# A nanobody against a Rhodobacterales SPOR domain

The target, a SPOR domain-containing protein from Rhodobacterales: MQDVDPDTIPAGTRLVQLGAYDSPDVAKQEWDRLAARFGDYLAGKSRVIQLAESGGRNFYRLRAMGFADINDSRRFCSALVAERAECIPVSAK

The starting nanobody: QVQLQESGGGLVQAGGSLRLSCAASRSSSVIYEMNWYRQPPGMQRELVATIIGFAFTNYADSVKGRFTISRDRARNTVYLQMNSLKPEDTGVYYCNAKAYDLADYTEYDYWGQGTQVTVSS

Predicted starting complex, target first:
Amino acid sequence: MQDVDPDTIPAGTRLVQLGAYDSPDVAKQEWDRLAARFGDYLAGKSRVIQLAESGGRNFYRLRAMGFADINDSRRFCSALVAERAECIPVSAK
Amino acid sequence: QVQLQESGGGLVQAGGSLRLSCAASRSSSVIYEMNWYRQPPGMQRELVATIIGFAFTNYADSVKGRFTISRDRARNTVYLQMNSLKPEDTGVYYCNAKAYDLADYTEYDYWGQGTQVTVSS
């Protein structure tokens, strides 16, 4: 598992978002749970934990990087959603 | 384009409960945040509760501990459970969705038409 600094990701890079959490530690815990459930899908993906703000309150996006194109990220999310896990395709900004 | 339809408002006695629902239409846009706002009589619209994804929730201080926002993936619906209602909770409650369109990378902000909540003493 490789951590990637969100500030180094070029705009337009295809990512998926796996959840939104109160702290980086909770986001890391959720990544570990997902890797245990979906090891084949998450193998070779990079973990991205991105600070964001809504309503004046900070939160942390848990994202994955390593998708070739939008179809790749959509197939990934379809597999997770079929197993009732949170996943949406996104692009880096 | 996402369309939002609120329901569940009404007249309730102080101390009572209501559950508001906001059904979102399916679209090519991906909803990443859902909010409830309210507009009390003669006042500006104010944020009540936020849910981002399915895990991160946030509340206005005035409703914390009494209101709970939740989201149902299967029904594409967000809920606001309102307990221990006070006359000060009276207002029109609006559902708001922030969405990301994968086709053109644009973020959109969608609003419902609102549902009236009246809390009598």

The site centres on the target's strands, around Ala20, Tyr21, Arg57, Phe59, Ile88 and Pro89, with Glu86 in an adjoining loop. At the start, the binder's CDR2 loop covers Ala20 and Phe59, CDR1 touches Ile88, and CDR3 lies along the target's C-terminal end. Residues are numbered sequentially along each chain, not by an antibody scheme.

All structures and outcomes here come from computation and interface scoring, not from experiments. Each variant is made from the template, the best design so far, and compared with it.

## CDR2 and the target's strands

Q: What does S28N+G53S, in CDR1 and CDR2, do?

A: Predicted binding is stronger, and this variant becomes the template. Binder Gly53 only grazes target Glu86, whereas serine hydrogen-bonds to it and rests against Gly19 and Ala20. Position 28 has no lasting contact either way, so the new hydroxyl is the likelier cause, though it is not tested alone.

The binder also shifts. Its Phe56 loses a backbone hydrogen bond to target Ala20, while its Val30 gains Val81 and its Tyr32 gains Ile88. In CDR3, Leu102 now lies on target Val81 and Tyr105 on target Arg74.

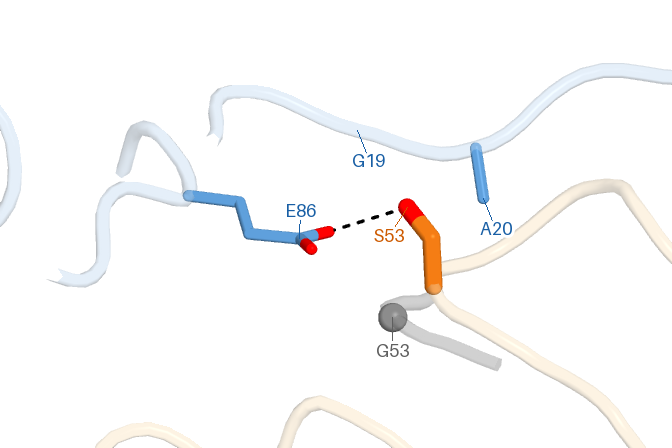
G53S, with the old residue in gray, the new in orange, and target Gly19, Ala20 and Glu86 in blue. Only one of the repeated predictions is pictured each time, with dashes for its possible hydrogen bonds; only those that persist from model to model count as bonds in the text.

Q: How does I52V+F56K+L102Y fare?

A: It is predicted to bind far worse. In the template, binder Ile52 and Phe56 share target Phe59, and Leu102 meets target Val81. The variant cannot be placed reliably, so its contacts are unknown. A charged lysine beside Phe59 may be costly, but the three mutations cannot be separated.

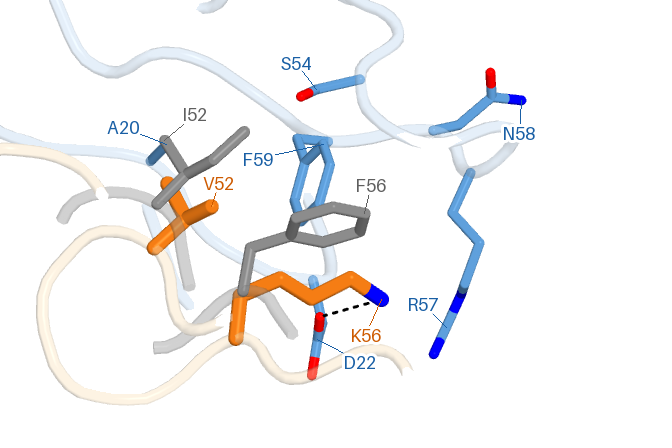
F56K and I52V near target Ala20, Ser54, Arg57 and Phe59.

Q: What about I52W alone?

A: The variant is far inferior by the score, and no dependable binding mode emerges. Binder Ile52 fits against target Ala20 and Phe59. Tryptophan is also hydrophobic, but its double ring is probably too bulky for that space.

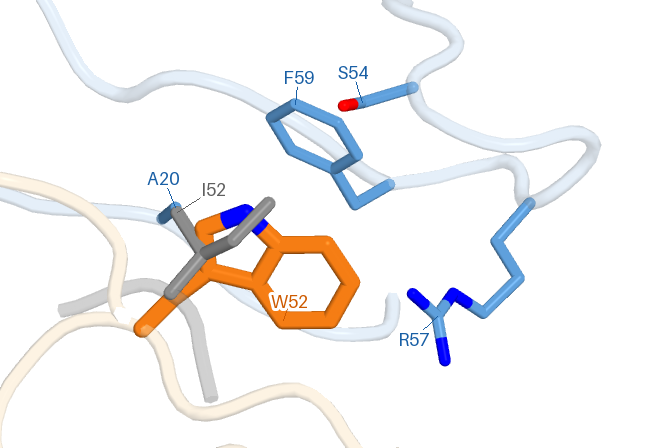
I52W near target Ala20, Ser54, Arg57 and Phe59.

## CDR3 and its neighbouring loops

Q: What follows from Y32F+L102F+Y105I?

A: Predicted binding is weaker. Binder residue 32 stays on target Ile88 without its hydroxyl. Residue 102 leaves target Val81 for Cys77 and Pro89 and makes a backbone hydrogen bond to Arg74, while residue 105 moves from Arg74 to Ile70. Binder Val30 also loses Val81. Uncovering that nonpolar helix residue might outweigh the gains, though no single mutation can be blamed.

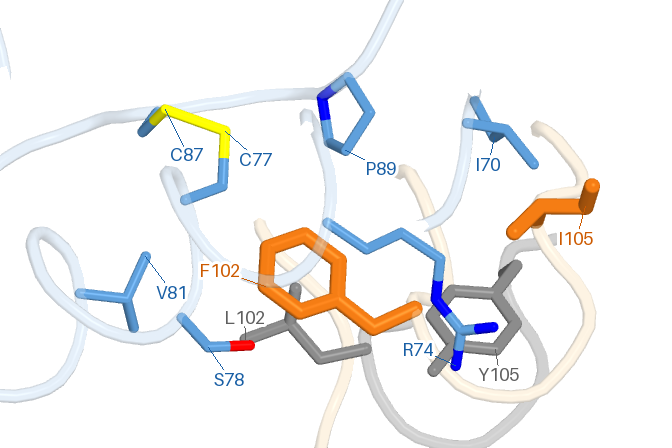
L102F and Y105I near target Ile70, Arg74, Cys77, Val81 and Pro89.

Q: How does F56L+Y100A+Y105L compare?

A: It is about level by the score, and the template stays. The binder shifts, and its Leu56 keeps target Arg57 and Phe59 while exchanging Ser54 for Ala20 and Tyr21. Trimming binder Tyr100 removes its contact with Ile88 and Pro89, while residue 105 trades target Arg74 for Ile70, Pro89, Val90 and Ser91. Gains and losses in packing may cancel.

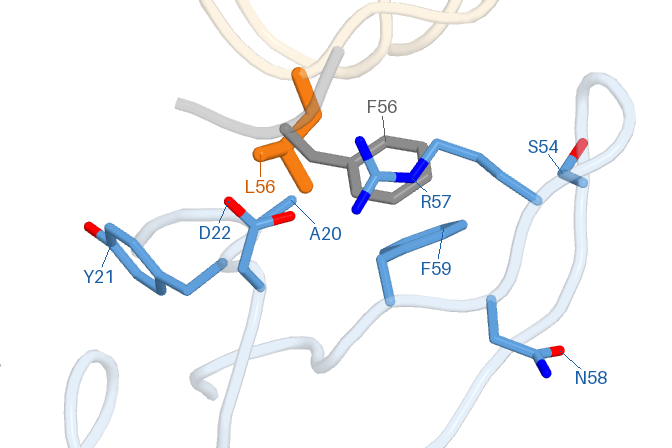
F56L near target Ala20, Tyr21, Ser54, Arg57 and Phe59.

Q: What happens with T57A+Y105F?

A: Predicted binding is essentially unchanged, and neither mutation is kept. Binder residue 57 bonds to target Arg57 through its backbone, which alanine preserves, and Phe105 rests on target Arg74 as tyrosine does. Neither lost hydroxyl seems essential. Elsewhere, binder Asn58 slips off target Arg57, and binder Arg26 approaches the similarly charged target Arg84.

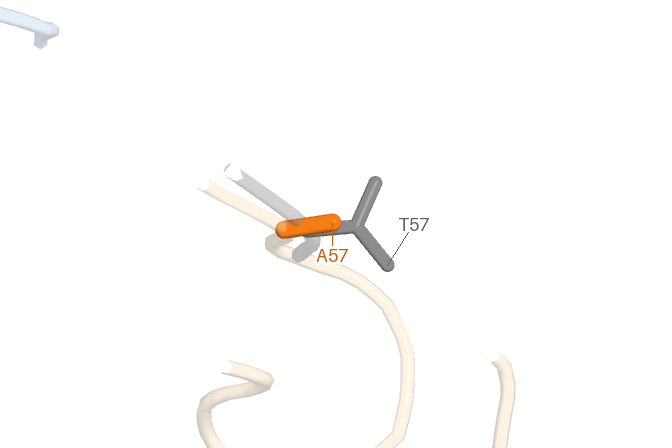
T57A, with no target residue near enough to be drawn.

Q: And Y32I+L102F?

A: This pair is predicted to bind far worse. Binder Tyr32 lies against target Ile88, but isoleucine only brushes it, Arg61 and Val90. Residue 102 moves from target Val81 to Ile70, Arg74 and Pro89. As the binder shifts, its Ser53 comes off Gly19 and Ala20, and new hydrogen bonds elsewhere do not compensate. The ring at 32 may help seat the binder, although it is never changed alone.

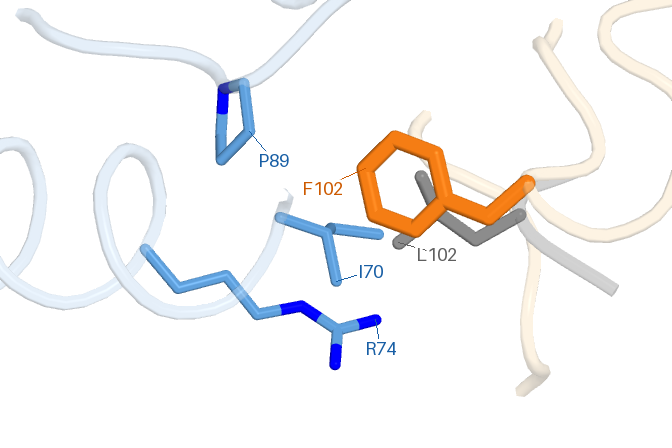
L102F near target Ile70, Arg74 and Pro89, with the old binder laid onto the new pose.

## Polar and nonpolar contacts across the site

Q: What is the effect of N58F in CDR2?

A: Predicted binding is much weaker. Binder Asn58 hydrogen-bonds to the backbone of target Ser54 and Gly55 and leans on Arg57. Phenylalanine keeps only the Arg57 contact, and the binder shifts, losing CDR1 contacts with Val81 and Ile88. The amide probably anchors the loop through bonds that a phenyl ring cannot make.

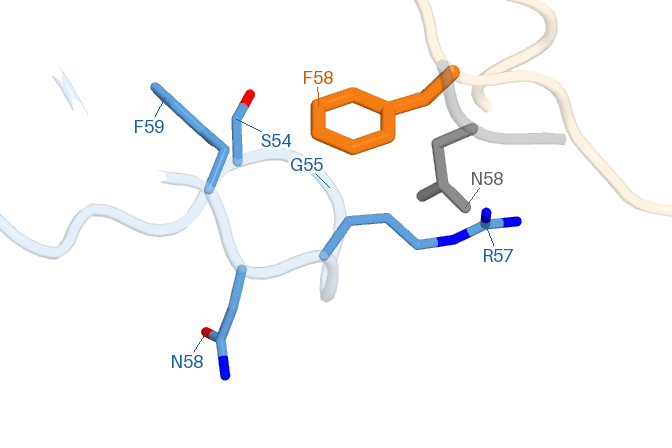
Binder N58F near target Ser54, Gly55, Arg57 and Phe59.

Q: How does L102D in CDR3 turn out?

A: It is far inferior by the score, with no trustworthy model of the complex. Binder Leu102 covers target Val81. Aspartate is similar in size but charged, and that nonpolar surface would likely offer nothing to replace the water around its carboxylate.

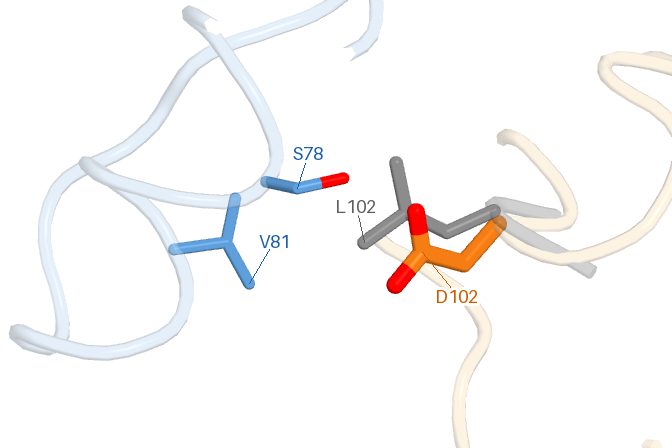
L102D laid onto the template's pose, near target Ser78 and Val81.

Q: What does F56Q do?

A: The variant is predicted to bind far worse, and its placement is uncertain. Binder Phe56 sits against target Ser54, Arg57 and Phe59. A flexible, polar glutamine is presumably a poor partner for the Phe59 ring.

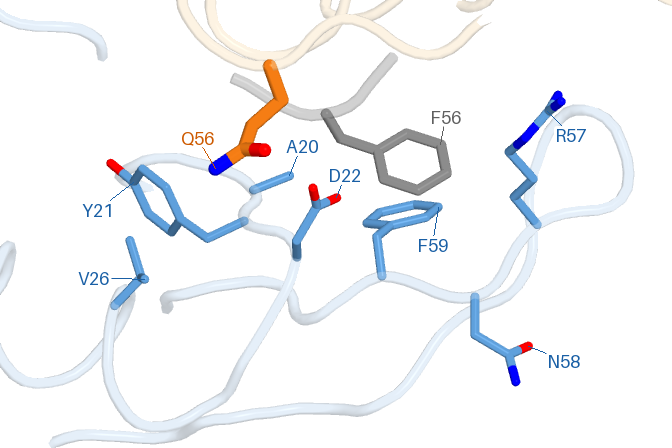
F56Q near target Ala20, Tyr21, Asp22, Arg57 and Phe59.

Q: Where does V30I+S53L+Y105F stand?

A: Predicted binding is far weaker, and no reliable contacts can be assigned. In the template, Val30 touches target Val81 and Ile88, Ser53 bonds to Glu86, and Tyr105 lies on Arg74. Y105F is tolerated alongside T57A, so suspicion falls on the other two. Leucine at 53 would forfeit the hydrogen bond and could crowd target Gly19 and Ala20, but V30I may contribute.

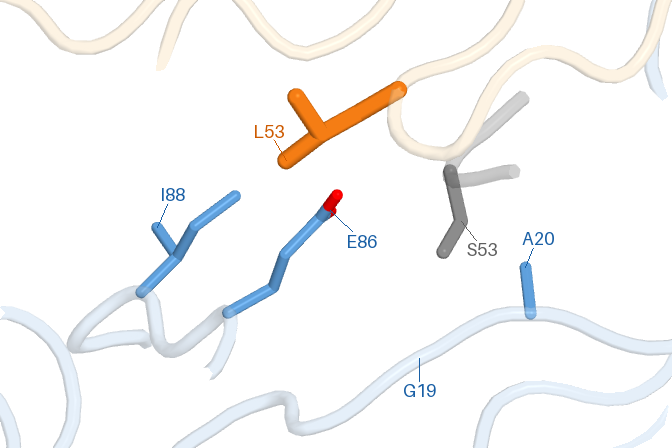
S53L near target Gly19, Ala20, Glu86 and Ile88.

Q: What comes of I52L+F56S+N58Y, all in CDR2?

A: By the score it is far inferior, and it finds no convincing position on the target. The mutations reshape the binder's contact with target Ala20, put a small polar residue beside Phe59, and remove the amide that bonds to Ser54 and Gly55. The last two changes echo F56Q and N58F, so either might be enough.

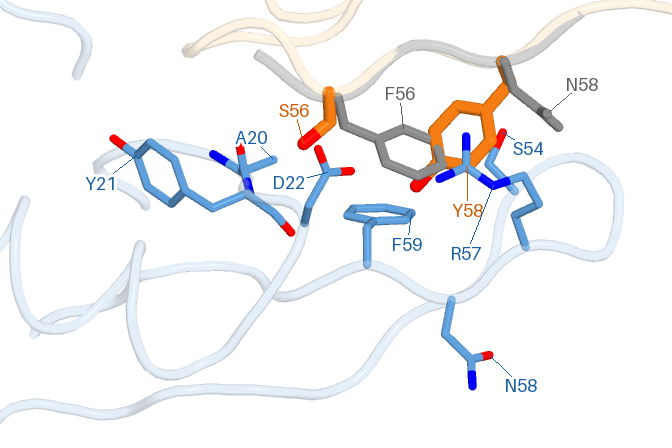
N58Y and F56S laid onto the template's pose, near target Ala20, Ser54, Arg57 and Phe59.

Q: How about I52P+Y105D?

A: It is predicted to bind much worse. Aspartate might seem a good replacement for binder Tyr105 beside target Arg74, but the model is too uncertain to show a salt bridge. Proline may distort CDR2 and undo the packing of binder Ile52 against Ala20 and Phe59, so aspartate's own effect remains unknown.

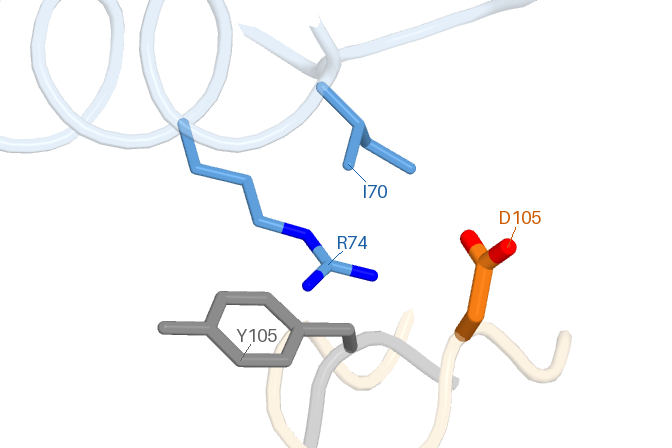
Y105D laid onto the template's pose, near target Ile70 and Arg74.

## Around binder residues 55 to 57

Q: What happens with T57P?

A: Predicted binding is far weaker, with no well-defined complex. Binder Thr57 makes a backbone hydrogen bond to target Arg57, as alanine there also does. Proline lacks a backbone NH and restricts the chain's angles, and either feature could break that bond.

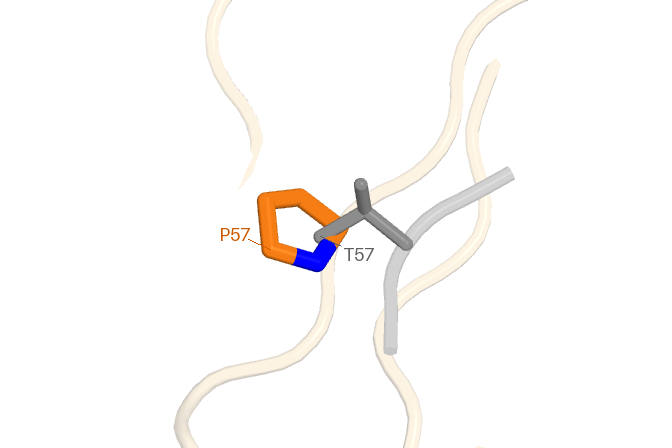
T57P, with no target residue near enough to be drawn.

Q: How does F56E fare?

A: It is far inferior by the score and cannot be positioned with any certainty. Glutamate replaces a ring that contacts target Ser54, Arg57 and Phe59. The positive Arg57 evidently does not rescue it, which suggests that this spot needs nonpolar packing more than an opposite charge.

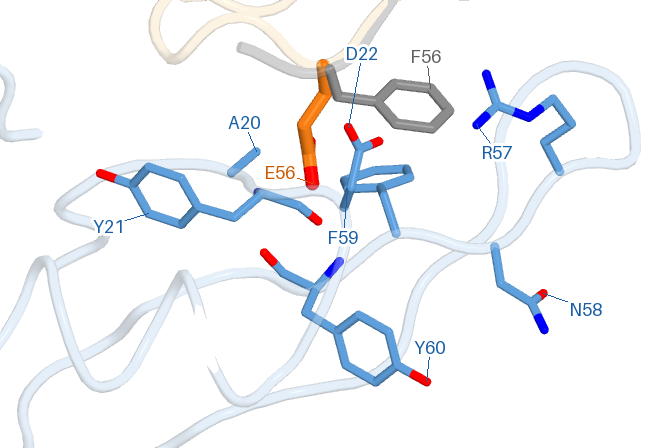
F56E laid onto the template's pose, near target Ala20, Tyr21, Asp22, Arg57 and Phe59.

Q: What about F56V?

A: It is predicted to bind better and becomes the template. Binder residue 56 gives up target Ser54 and Arg57, keeps Phe59, and gains Ala20 and Tyr21. Binder Asn58 gains a hydrogen bond to target Ser54 and loses one to Gly55, while binder Ala55 leaves Tyr21. A compact hydrophobic side chain seems to suit this patch. Leucine also reaches Ala20 and Tyr21, but its accompanying mutations obscure its effect.

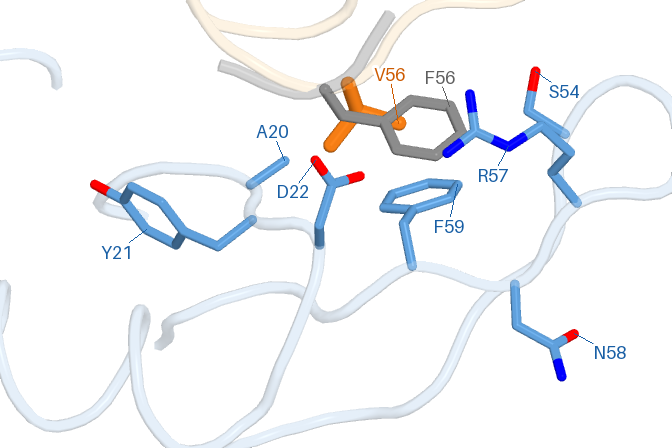
F56V near target Ala20, Tyr21, Ser54, Arg57 and Phe59.

Q: What does A55S+L102F+A103E do?

A: It is superior by the score and is carried forward. Binder Ala55 only skims target Ala20 and Asp22, whereas serine hydrogen-bonds to the Ala20 backbone. Phe102 keeps leucine's contact with target Val81 and adds Cys77 and Pro89; in both earlier L102F variants, Val81 is lost. Residue 103 has no persistent contact before or after. The new bond and broader packing are plausible causes, but neither is isolated.

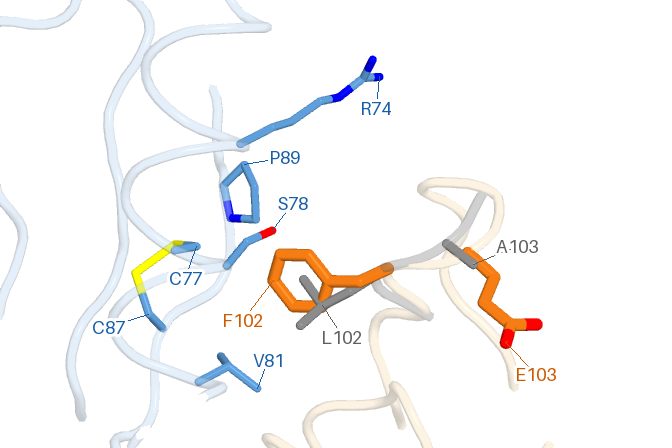
L102F and A103E near target Arg74, Cys77, Val81 and Pro89.

## The whole interface

The best design carries S28N+G53S+A55S+F56V+L102F+A103E. It is predicted to bind far better than the starting nanobody, and its interface is modelled with confidence.

Its sequence: QVQLQESGGGLVQAGGSLRLSCAASRSNSVIYEMNWYRQPPGMQRELVATIISFSVTNYADSVKGRFTISRDRARNTVYLQMNSLKPEDTGVYYCNAKAYDFEDYTEYDYWGQGTQVTVSS

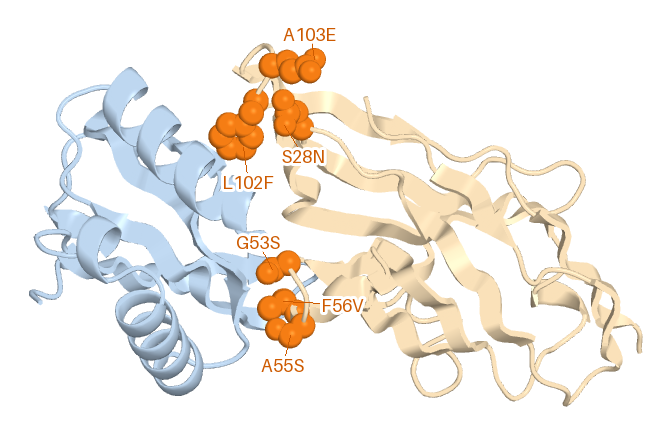
The final complex, with the target in pale blue, the binder in pale orange, and side chains that differ from the start as orange spheres.

The predictions favor a CDR2 that combines compact hydrophobic side chains with small hydrogen-bonding ones. Binder Ile52 and Val56 cover target Phe59, with Val56 also on Ala20 and Tyr21. Around them, binder Ser53 bonds to target Glu86, Ser55 and Asn58 bond to the target's backbone, and the backbone of residue 57 bonds to target Arg57.

In CDR1 and CDR3, they favor nonpolar and aromatic contacts: Val30 on target Val81 and Ile88, a ring at 32 on Ile88, and a hydrophobic residue at 102 that stays on Val81. Binder Tyr100 and Tyr105 appear more replaceable, and Asn28 and Glu103 have no evident contact role.

Single mutations argue against tryptophan at binder position 52, polar or charged residues at 56, proline at 57, phenylalanine at 58 and a negative charge at 102. A bulky residue at 53 also looks best avoided, though that evidence comes only from a combined variant.